Substitutions in a minibinder against a Vibrio acyl-CoA synthetase

The starting design is an 87-residue minibinder that sets two strands and a helix against a helical patch of a Vibrio acyl-CoA synthetase, possibly a single domain of the enzyme. Every structure here, and every gain, loss or neutral effect, is estimated by computation rather than measured.

Target sequence: MKALITILCMFFAFTATAGERMVQNNKKLYSDTFASKEEAINAGFNMYDSLASANDNQLRWKLNPTGQSVVGHSMNVESAQVRVEEVPVSRGTVEYRAIVDVDFNYRVNEDGR

Starting binder: DKKRLLAVLVKEDDEEYYVIFEVKTLYNGNDEYSFDFVDVVDSEEELKKFLRKRKFAFKKRRGEYKSELYERLSNVEKYEQYLFEEQ

The predicted pose of the binder on its target:
């Protein structure tokens, strides 16, 4: 008697979760280029700090997973990593830019809109 | 040509904020525009500061870019569009 009731509750629980699902994604945020590596490093960490202090609305629009029906206020940053790359701008001249590589998750509506 | 910024005032429940895009004309024969995300500001006062810093006059003029923004504004309950041009 009790085992049959437990099995039935498990089946209803599976159907109850069909409304929303979690999605994981990645985005790279790029700074402007700079003449010095130190400027690029500073820009990268300013972008990192901006991301870490962003409110829900800022996160949604900074990360903006287009083509998906994102549930409001569901954006979560899992990690963000700052790196700097060289950008050749002419023969014998390089500039530097920061990249913030962001891993994040959010919920989407099952209808995909 | 002078730069153009579109500030979209998003209104949801008891919350209001501005999403700022740079507007660029696409020369593809269809009178189309691109909207490049710039920033979010939480109030009109912050919008004024944002614009002043970039040499835009705070002179609100209604924008009417509907279909071009659909993908970016899906699931937004209410919004208003304001266009600003560089001084």
């Amino acid at each position: 008697m009790k085992a049959l009731i437990t099995i039935l509750c498990m089946f209803f629980a599976f159907t109850a979760t069909a409304g929303e699902r979690m999605v994981q994604n990645n985005k790279k945020l790029y700074s402007d280029t700079f003449a010095s590596k130190e400027e690029a490093i500073n820009a990268g960490f300013n972008m990192y700090d901006s991301l870490a202090s962003a409110n829900d609305n800022q996160l949604r629009w900074k990360l903006n997973p287009t083509g998906q029906s994102v549930v409001g206020h569901s954006m979560n940053v899992e990690s963000a990593q700052v790196r700097v790359e060289e950008v050749p701008v002419s023969r014998g001249t390089v500039e530097y830019r920061a990249i913030v590589d962001v891993d994040f998750n959010y919920r989407v509506n099952e209808d995909g809109r | 040509d002078k730069k153009r910024l579109l500030a979209v005032l998003v209104k949801e429940d008891d919350e209001e904020y501005y999403v700022i895009f740079e507007v660029k004309t696409l020369y593809n024969g269809n009178d189309e525009y691109s909207f490049d995300f710039v920033d979010v500001v939480d109030s009109e006062e912050e919008l004024k500061k944002f614009l002043r810093k970039r040499k835009f006059a705070f002179k609100k003029r209604r924008g009417e870019y509907k279909s071009e923004l659909y993908e970016r504004l899906s699931n937004v309950e209410k919004y208003e569009q304001y266009l600003f041009e560089e001084q």

The target's Trp61 is surrounded by the binder's Tyr17, Val19 and Phe21 (strand 2), Phe37 and Val40 (strand 3), and Leu73 (helix 2). Binder Tyr17 also hydrogen-bonds to this tryptophan, and binder Glu15 to target Asn57. Each round makes substitutions in the parent sequence, the best binder so far, and is compared with it.

1. What do Glu15Asp and Tyr17Lys, both in strand 2, do? Prediction: they diminish binding. The model cannot place the variant confidently. The shorter aspartate may fall short of target Asn57, while lysine lacks the ring that lay against target Asn57 and Trp61. The parent stays.

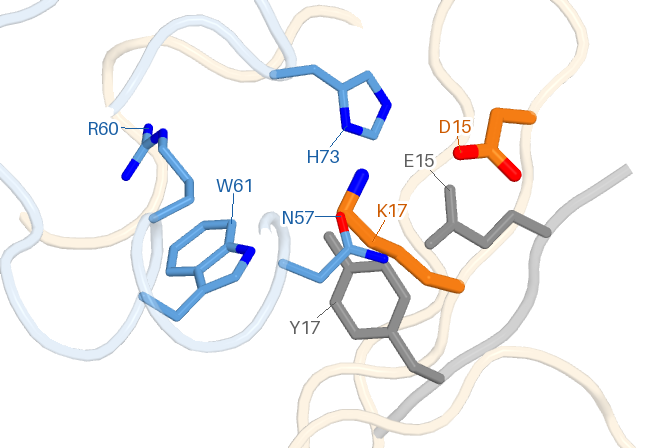
Tyr17Lys and Glu15Asp near target Asn57, Arg60, Trp61 and His73, with old side chains gray, new ones orange and target residues blue. Only one of the repeated predictions is pictured each time, with dashes for its possible hydrogen bonds; the description keeps to bonds found in a majority of the models.

2. How do Phe37Met and Asp39Glu in strand 3 fare alongside the loop substitution Asn75Arg? Prediction: the variant binds worse and is dropped. No reliable pose emerges. Methionine replaces a ring that rested on target Trp61 and Lys62, and arginine brings positive charge near target Arg60, so either could contribute. Binder Asp39 had no steady contact.

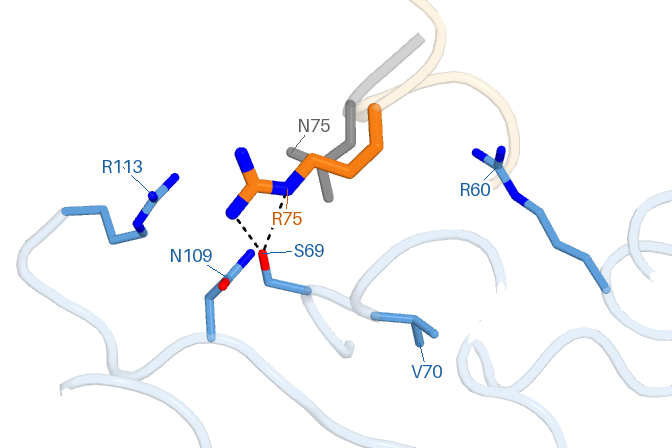
Asn75Arg near target Arg60, Ser69 and Val70.

3. What follows from Glu12Met in strand 1, Tyr17Pro in strand 2 and Glu71Met in helix 2? Prediction: the effect is negative, and the parent stands. The binder's placement becomes uncertain. The two glutamates made little or no target contact, so proline is the likeliest cause: it removes the tyrosine's grip on target Trp61 and fits poorly in strands.

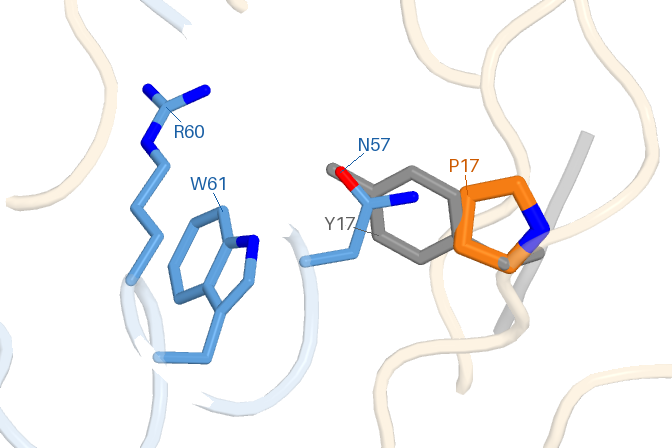
Tyr17Pro, overlaid on the parent's pose, with target Asn57, Arg60 and Trp61.

4. What about Phe37Ile in strand 3 with Ser74Ala in a loop? Prediction: binding is about unchanged, so the parent is retained. Isoleucine still meets target Trp61 but no longer reaches target Lys62, suggesting that a branched hydrophobic side chain can serve here. Neither serine nor alanine engages the target steadily.

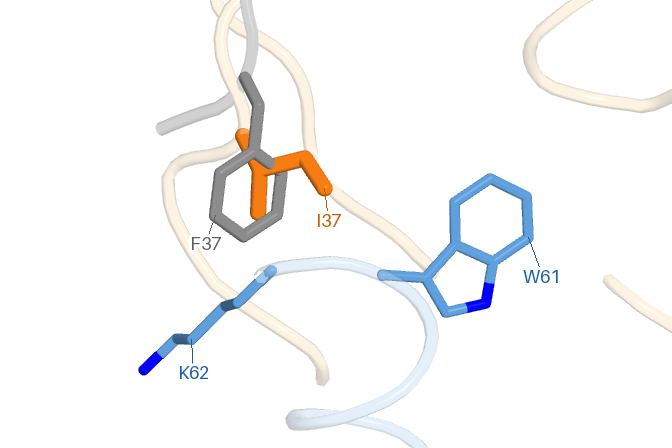
Phe37Ile beside target Trp61 and Lys62.

5. How does the binder respond to Ser67Glu in helix 2, with Lys60Pro and Ser74Lys in loops? Prediction: these boost binding, and all three enter the parent sequence. The only new contact from these positions is the lysine grazing target Gly67, which explains little. Proline might stiffen its loop and glutamate might stabilize the helix, but their contributions cannot be separated.

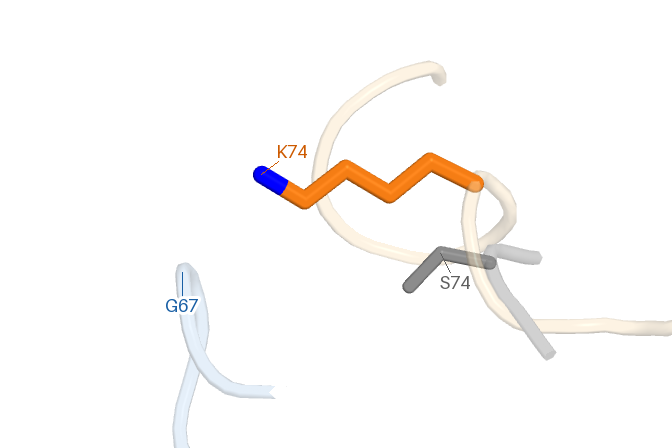
Ser74Lys near target Gly67.

6. What happens with Glu12Ala in strand 1 and Val19Arg in strand 2? Prediction: binding is sharply diminished, and both are discarded. No dependable complex is found. In the current parent, Glu12 forms a salt bridge with target Arg60, which alanine cannot make. Arginine puts a long, charged side chain where valine fitted against target Trp61, probably a poor match.

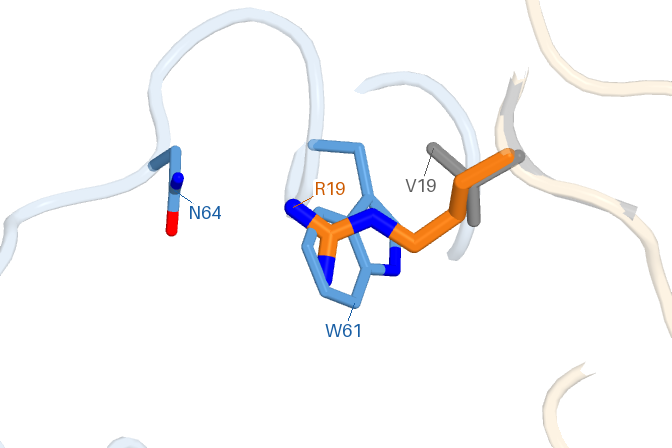
Val19Arg, overlaid on the parent's pose, with target Trp61 and Asn64.

7. Where do Tyr17Glu in strand 2 and Lys74Leu in a loop lead? Prediction: the variant binds much worse, leaving the parent in place. Its position is unresolved. The lysine only brushed target Gly67, whereas the tyrosine covered target Asn57 and Trp61, so trading that ring for a carboxylate is plausibly the greater cost.

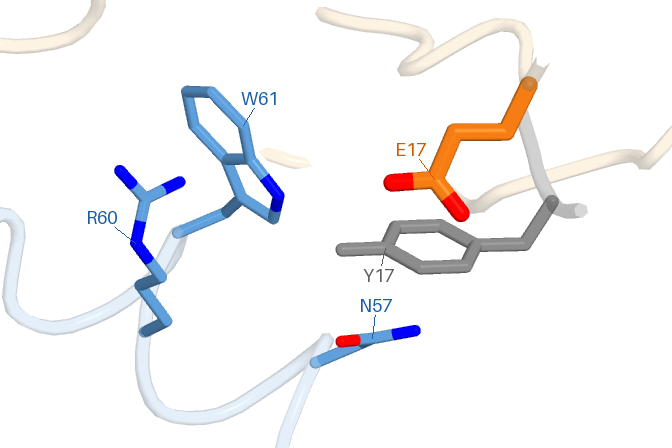
Tyr17Glu near target Asn57, Arg60 and Trp61.

8. What is the effect of Asp39Gln and Val40Tyr in strand 3, plus Arg72Leu in helix 2? Prediction: it is strongly negative, and none is kept. The model settles on no trustworthy arrangement. The aspartate now hydrogen-bonds to target Gln58 in the parent, and the valine nestles among target Asn57, Gln58 and Trp61, where tyrosine may be too bulky. The arginine made only glancing contacts.

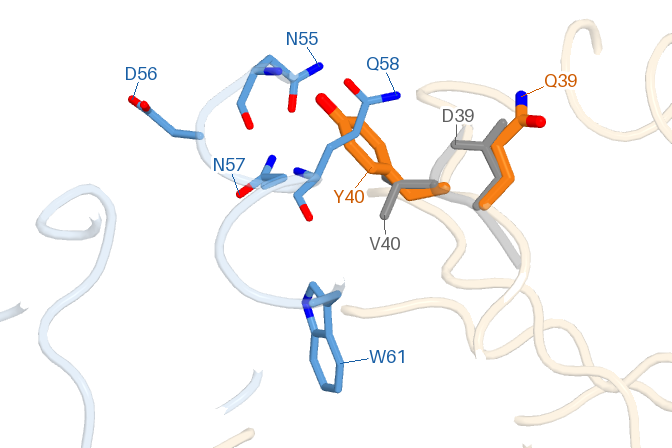
Val40Tyr and Asp39Gln, overlaid on the parent's pose, with target Asn57, Gln58 and Trp61.

9. How do Tyr17Phe in strand 2 and Asn75Gly in a loop compare with the parent? Prediction: the pair is highly unfavorable and is set aside. The binding geometry is uncertain. Phenylalanine lacks the hydroxyl available to bond with target Trp61, and glycine removes a side chain that bonded to the backbone of target Gln68 and touched target Ser69. This round cannot distinguish the two losses.

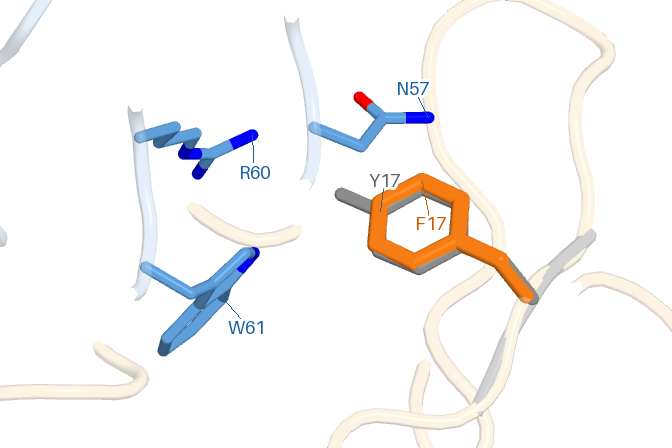
Tyr17Phe, overlaid on the parent's pose, with target Asn57, Arg60 and Trp61.

10. What if Tyr17Glu in strand 2 accompanies the loop substitution Asn75Gln? Prediction: the variant binds worse, so the parent remains. Glutamate finds no steady partner, and glutamine merely skims target Gln68. The binder shifts, losing Glu15's hydrogen bonds to target Asn57 and His73. It gains packing on target Tyr30 and Ser31, but brings its Glu22 near the like-charged target Asp32. The tyrosine may help fix the original orientation.

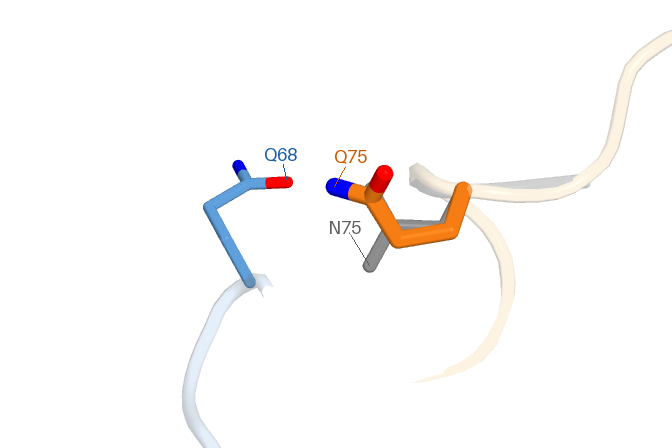
Asn75Gln near target Gln68, with the parent overlaid on the variant's pose.

11. What comes of Phe21Leu in strand 2 and Lys74His in a loop? Prediction: they diminish binding and are not adopted. The smaller leucine loses phenylalanine's contact with target Trp61, and histidine loses the light touch on target Gly67. Binder Asn75 also releases the backbone of target Gln68. Both new side chains may simply lack reach.

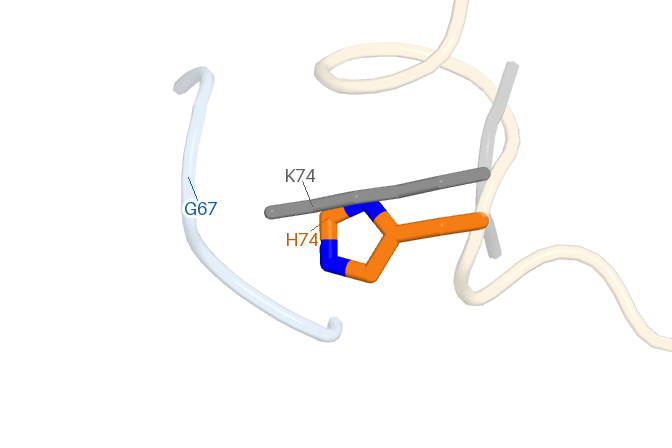
Lys74His near target Gly67.

12. How do Val10Tyr and Glu12Arg, both in strand 1, affect the complex? Prediction: the variant binds far worse and is abandoned. No convincing pose results. Arginine replaces the salt bridge to target Arg60 with likely repulsion, and tyrosine may crowd target Trp61, which the valine only grazed.

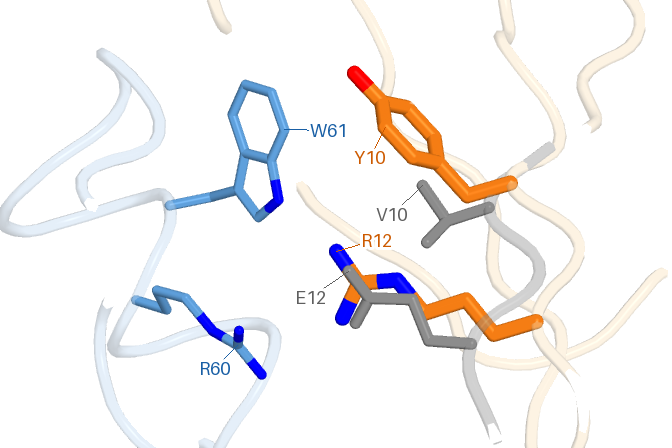
Glu12Arg and Val10Tyr near target Arg60 and Trp61.

13. What about two amides, Glu12Asn in strand 1 and Tyr17Gln in strand 2? Prediction: the effect is strongly negative, and the parent is unchanged. The binder cannot be located with confidence. Amides can form hydrogen bonds, but offer neither a charge for target Arg60 nor an aromatic face for target Trp61.

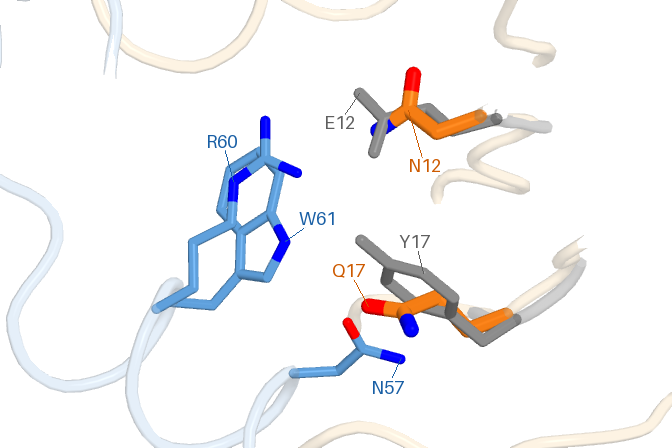
Tyr17Gln and Glu12Asn, overlaid on the parent's pose, with target Asn57, Arg60 and Trp61.

14. What do the loop substitutions Lys59Arg and Asn75Gly do together? Prediction: they greatly boost binding, giving a new parent sequence. Position 59 makes no steady contact, and glycine gives up the bond to target Gln68. Nearby, however, binder Glu71 and Arg72 gain backbone hydrogen bonds with target Gly67 and Asn64 respectively, and binder Lys74 settles against target Gln68, although binder Phe21 loosens from target Trp61. Glycine's flexibility may allow this fit, which would point to Tyr17Phe as the problem in round 9, but neither round isolates a substitution.

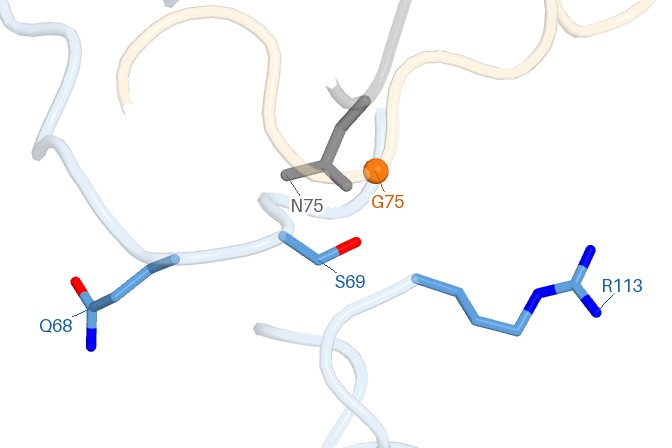
Asn75Gly near target Gln68, Ser69 and Arg113.

15. How does the parent take Asp13Glu in a loop, Glu15Ala in strand 2 and Glu71Phe in helix 2? Prediction: the combination is very unfavorable and is rejected. Phenylalanine preserves the backbone bond and packing with target Gly67, while position 13 loses only a faint contact. Alanine forfeits hydrogen bonds to target Asn57 and His73, and binder Glu12 parts from target Arg60. These polar losses probably contribute.

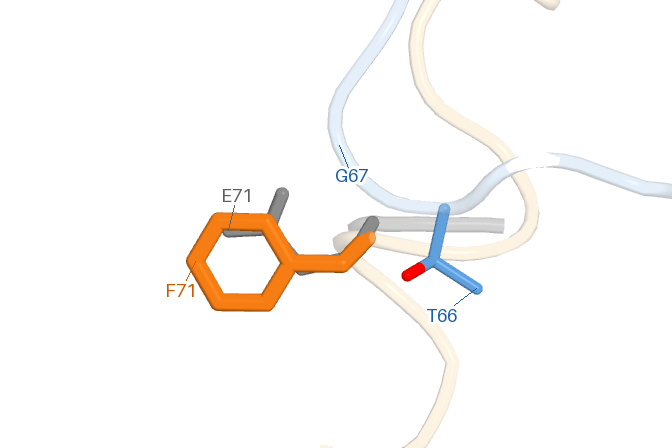
Glu71Phe beside target Thr66 and Gly67.

16. What results from Tyr17Phe in strand 2 with Gly75Glu in a loop? Prediction: binding is much worse, and the parent holds. Phenylalanine still lies against target Trp61 but has no hydrogen bond to it. Glutamate forms a salt bridge with target Arg60, and the binder moves. Its Asp39 switches from target Gln58 to Lys62, and its Glu15 leaves target His73. The new charge pairs apparently cannot make up for the original fit.

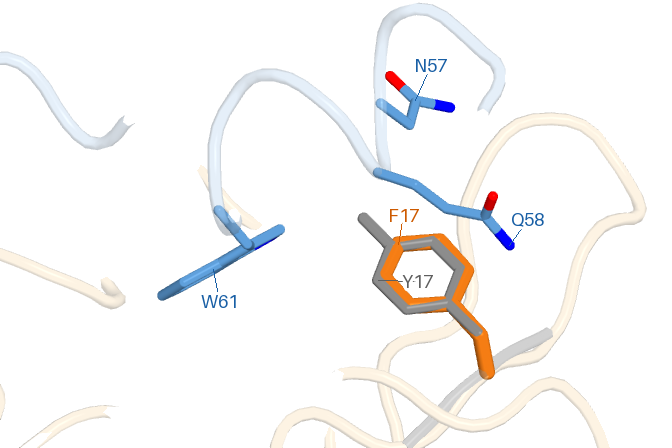
Tyr17Phe with target Asn57, Gln58 and Trp61, the parent overlaid on the variant's pose.

17. What do Glu12Gln in strand 1, Tyr17Arg in strand 2 and Arg72Phe in helix 2 bring? Prediction: they greatly diminish binding, and none carries forward. The complex is poorly defined. Together they remove the charge facing target Arg60, the ring on target Trp61 and a side chain bonded to target Asn64, so the cause is unclear.

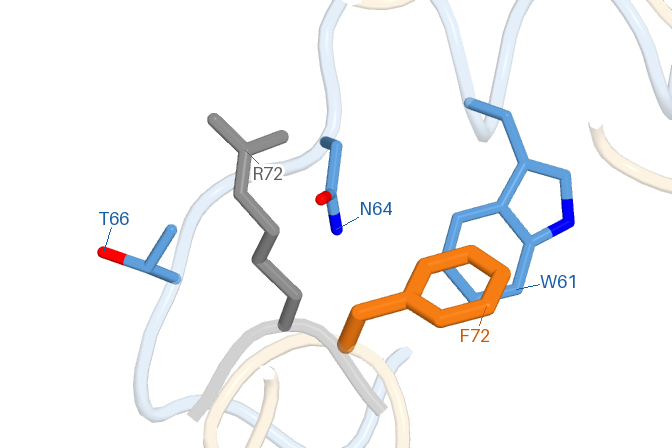
Arg72Phe, overlaid on the parent's pose, with target Trp61, Asn64 and Thr66.

18. How do Phe21Trp in strand 2 and Arg72Ile in helix 2 fare? Prediction: the effect is positive, and both are kept. Tryptophan rests against target Trp61, which phenylalanine had been only brushing, probably because its larger ring reaches farther. Isoleucine loses arginine's side-chain bond to target Asn64 but retains the backbone one, and binder Lys74 gains contact with target Ser69. Binder Glu12's salt bridge to target Arg60 disappears, so it seems dispensable here.

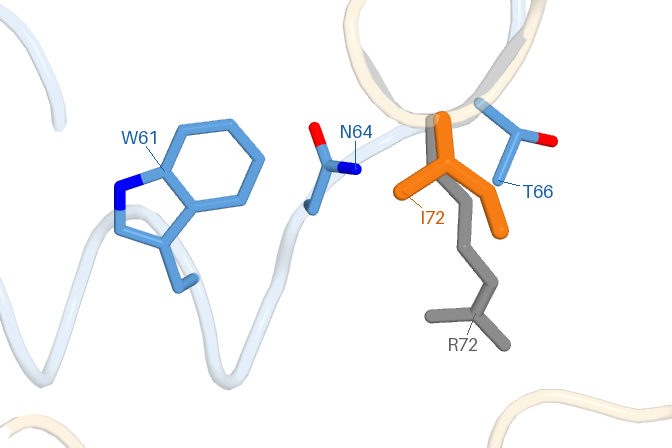
Arg72Ile near target Trp61, Asn64 and Thr66.

The best design overall comes from round 18 and carries Phe21Trp, Lys59Arg, Lys60Pro, Ser67Glu, Arg72Ile, Ser74Lys and Asn75Gly. Its interface is modelled confidently, and it is predicted to bind far better than the start.

Final binder: DKKRLLAVLVKEDDEEYYVIWEVKTLYNGNDEYSFDFVDVVDSEEELKKFLRKRKFAFRPRRGEYKEELYEILKGVEKYEQYLFEEQ

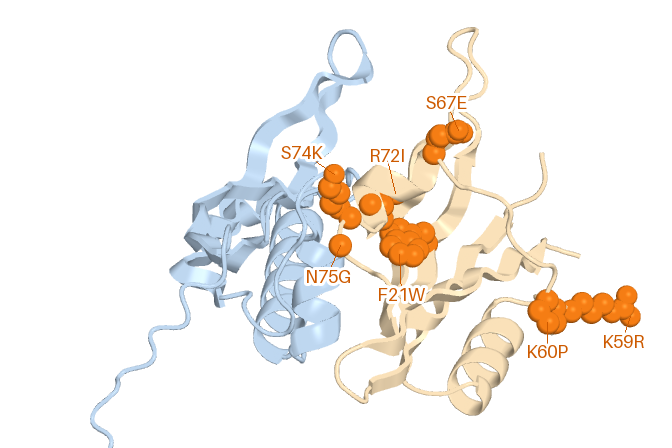
The final complex, with the target pale blue, the binder pale orange and side chains differing from the start as orange spheres.

The predictions favor enclosing target Trp61 with aromatic and hydrophobic side chains: binder Tyr17, Val19, Trp21, Phe37, Val40, Leu73 and Val76. Position 17 appears to need both ring and hydroxyl, since every variant replacing the tyrosine is predicted to bind worse, though always alongside other substitutions. Position 21 seems to suit a large aromatic, 19 and 40 compact hydrophobic residues, and 37 either phenylalanine or isoleucine.

Around this core, the predictions favor polar partners, binder Glu15 for target His73 and binder Asp39 for target Gln58. They also favor backbone hydrogen bonds from binder positions 71 and 72 to target Gly67 and Asn64, a long lysine at 74 lying along the target's loop, and a flexible glycine at 75. They argue against charge or proline at binder position 17, charge at 19, extra bulk at 10 or 40, and positive side chains facing target Arg60, as well as new salt bridges that come at the expense of the fit around target Trp61.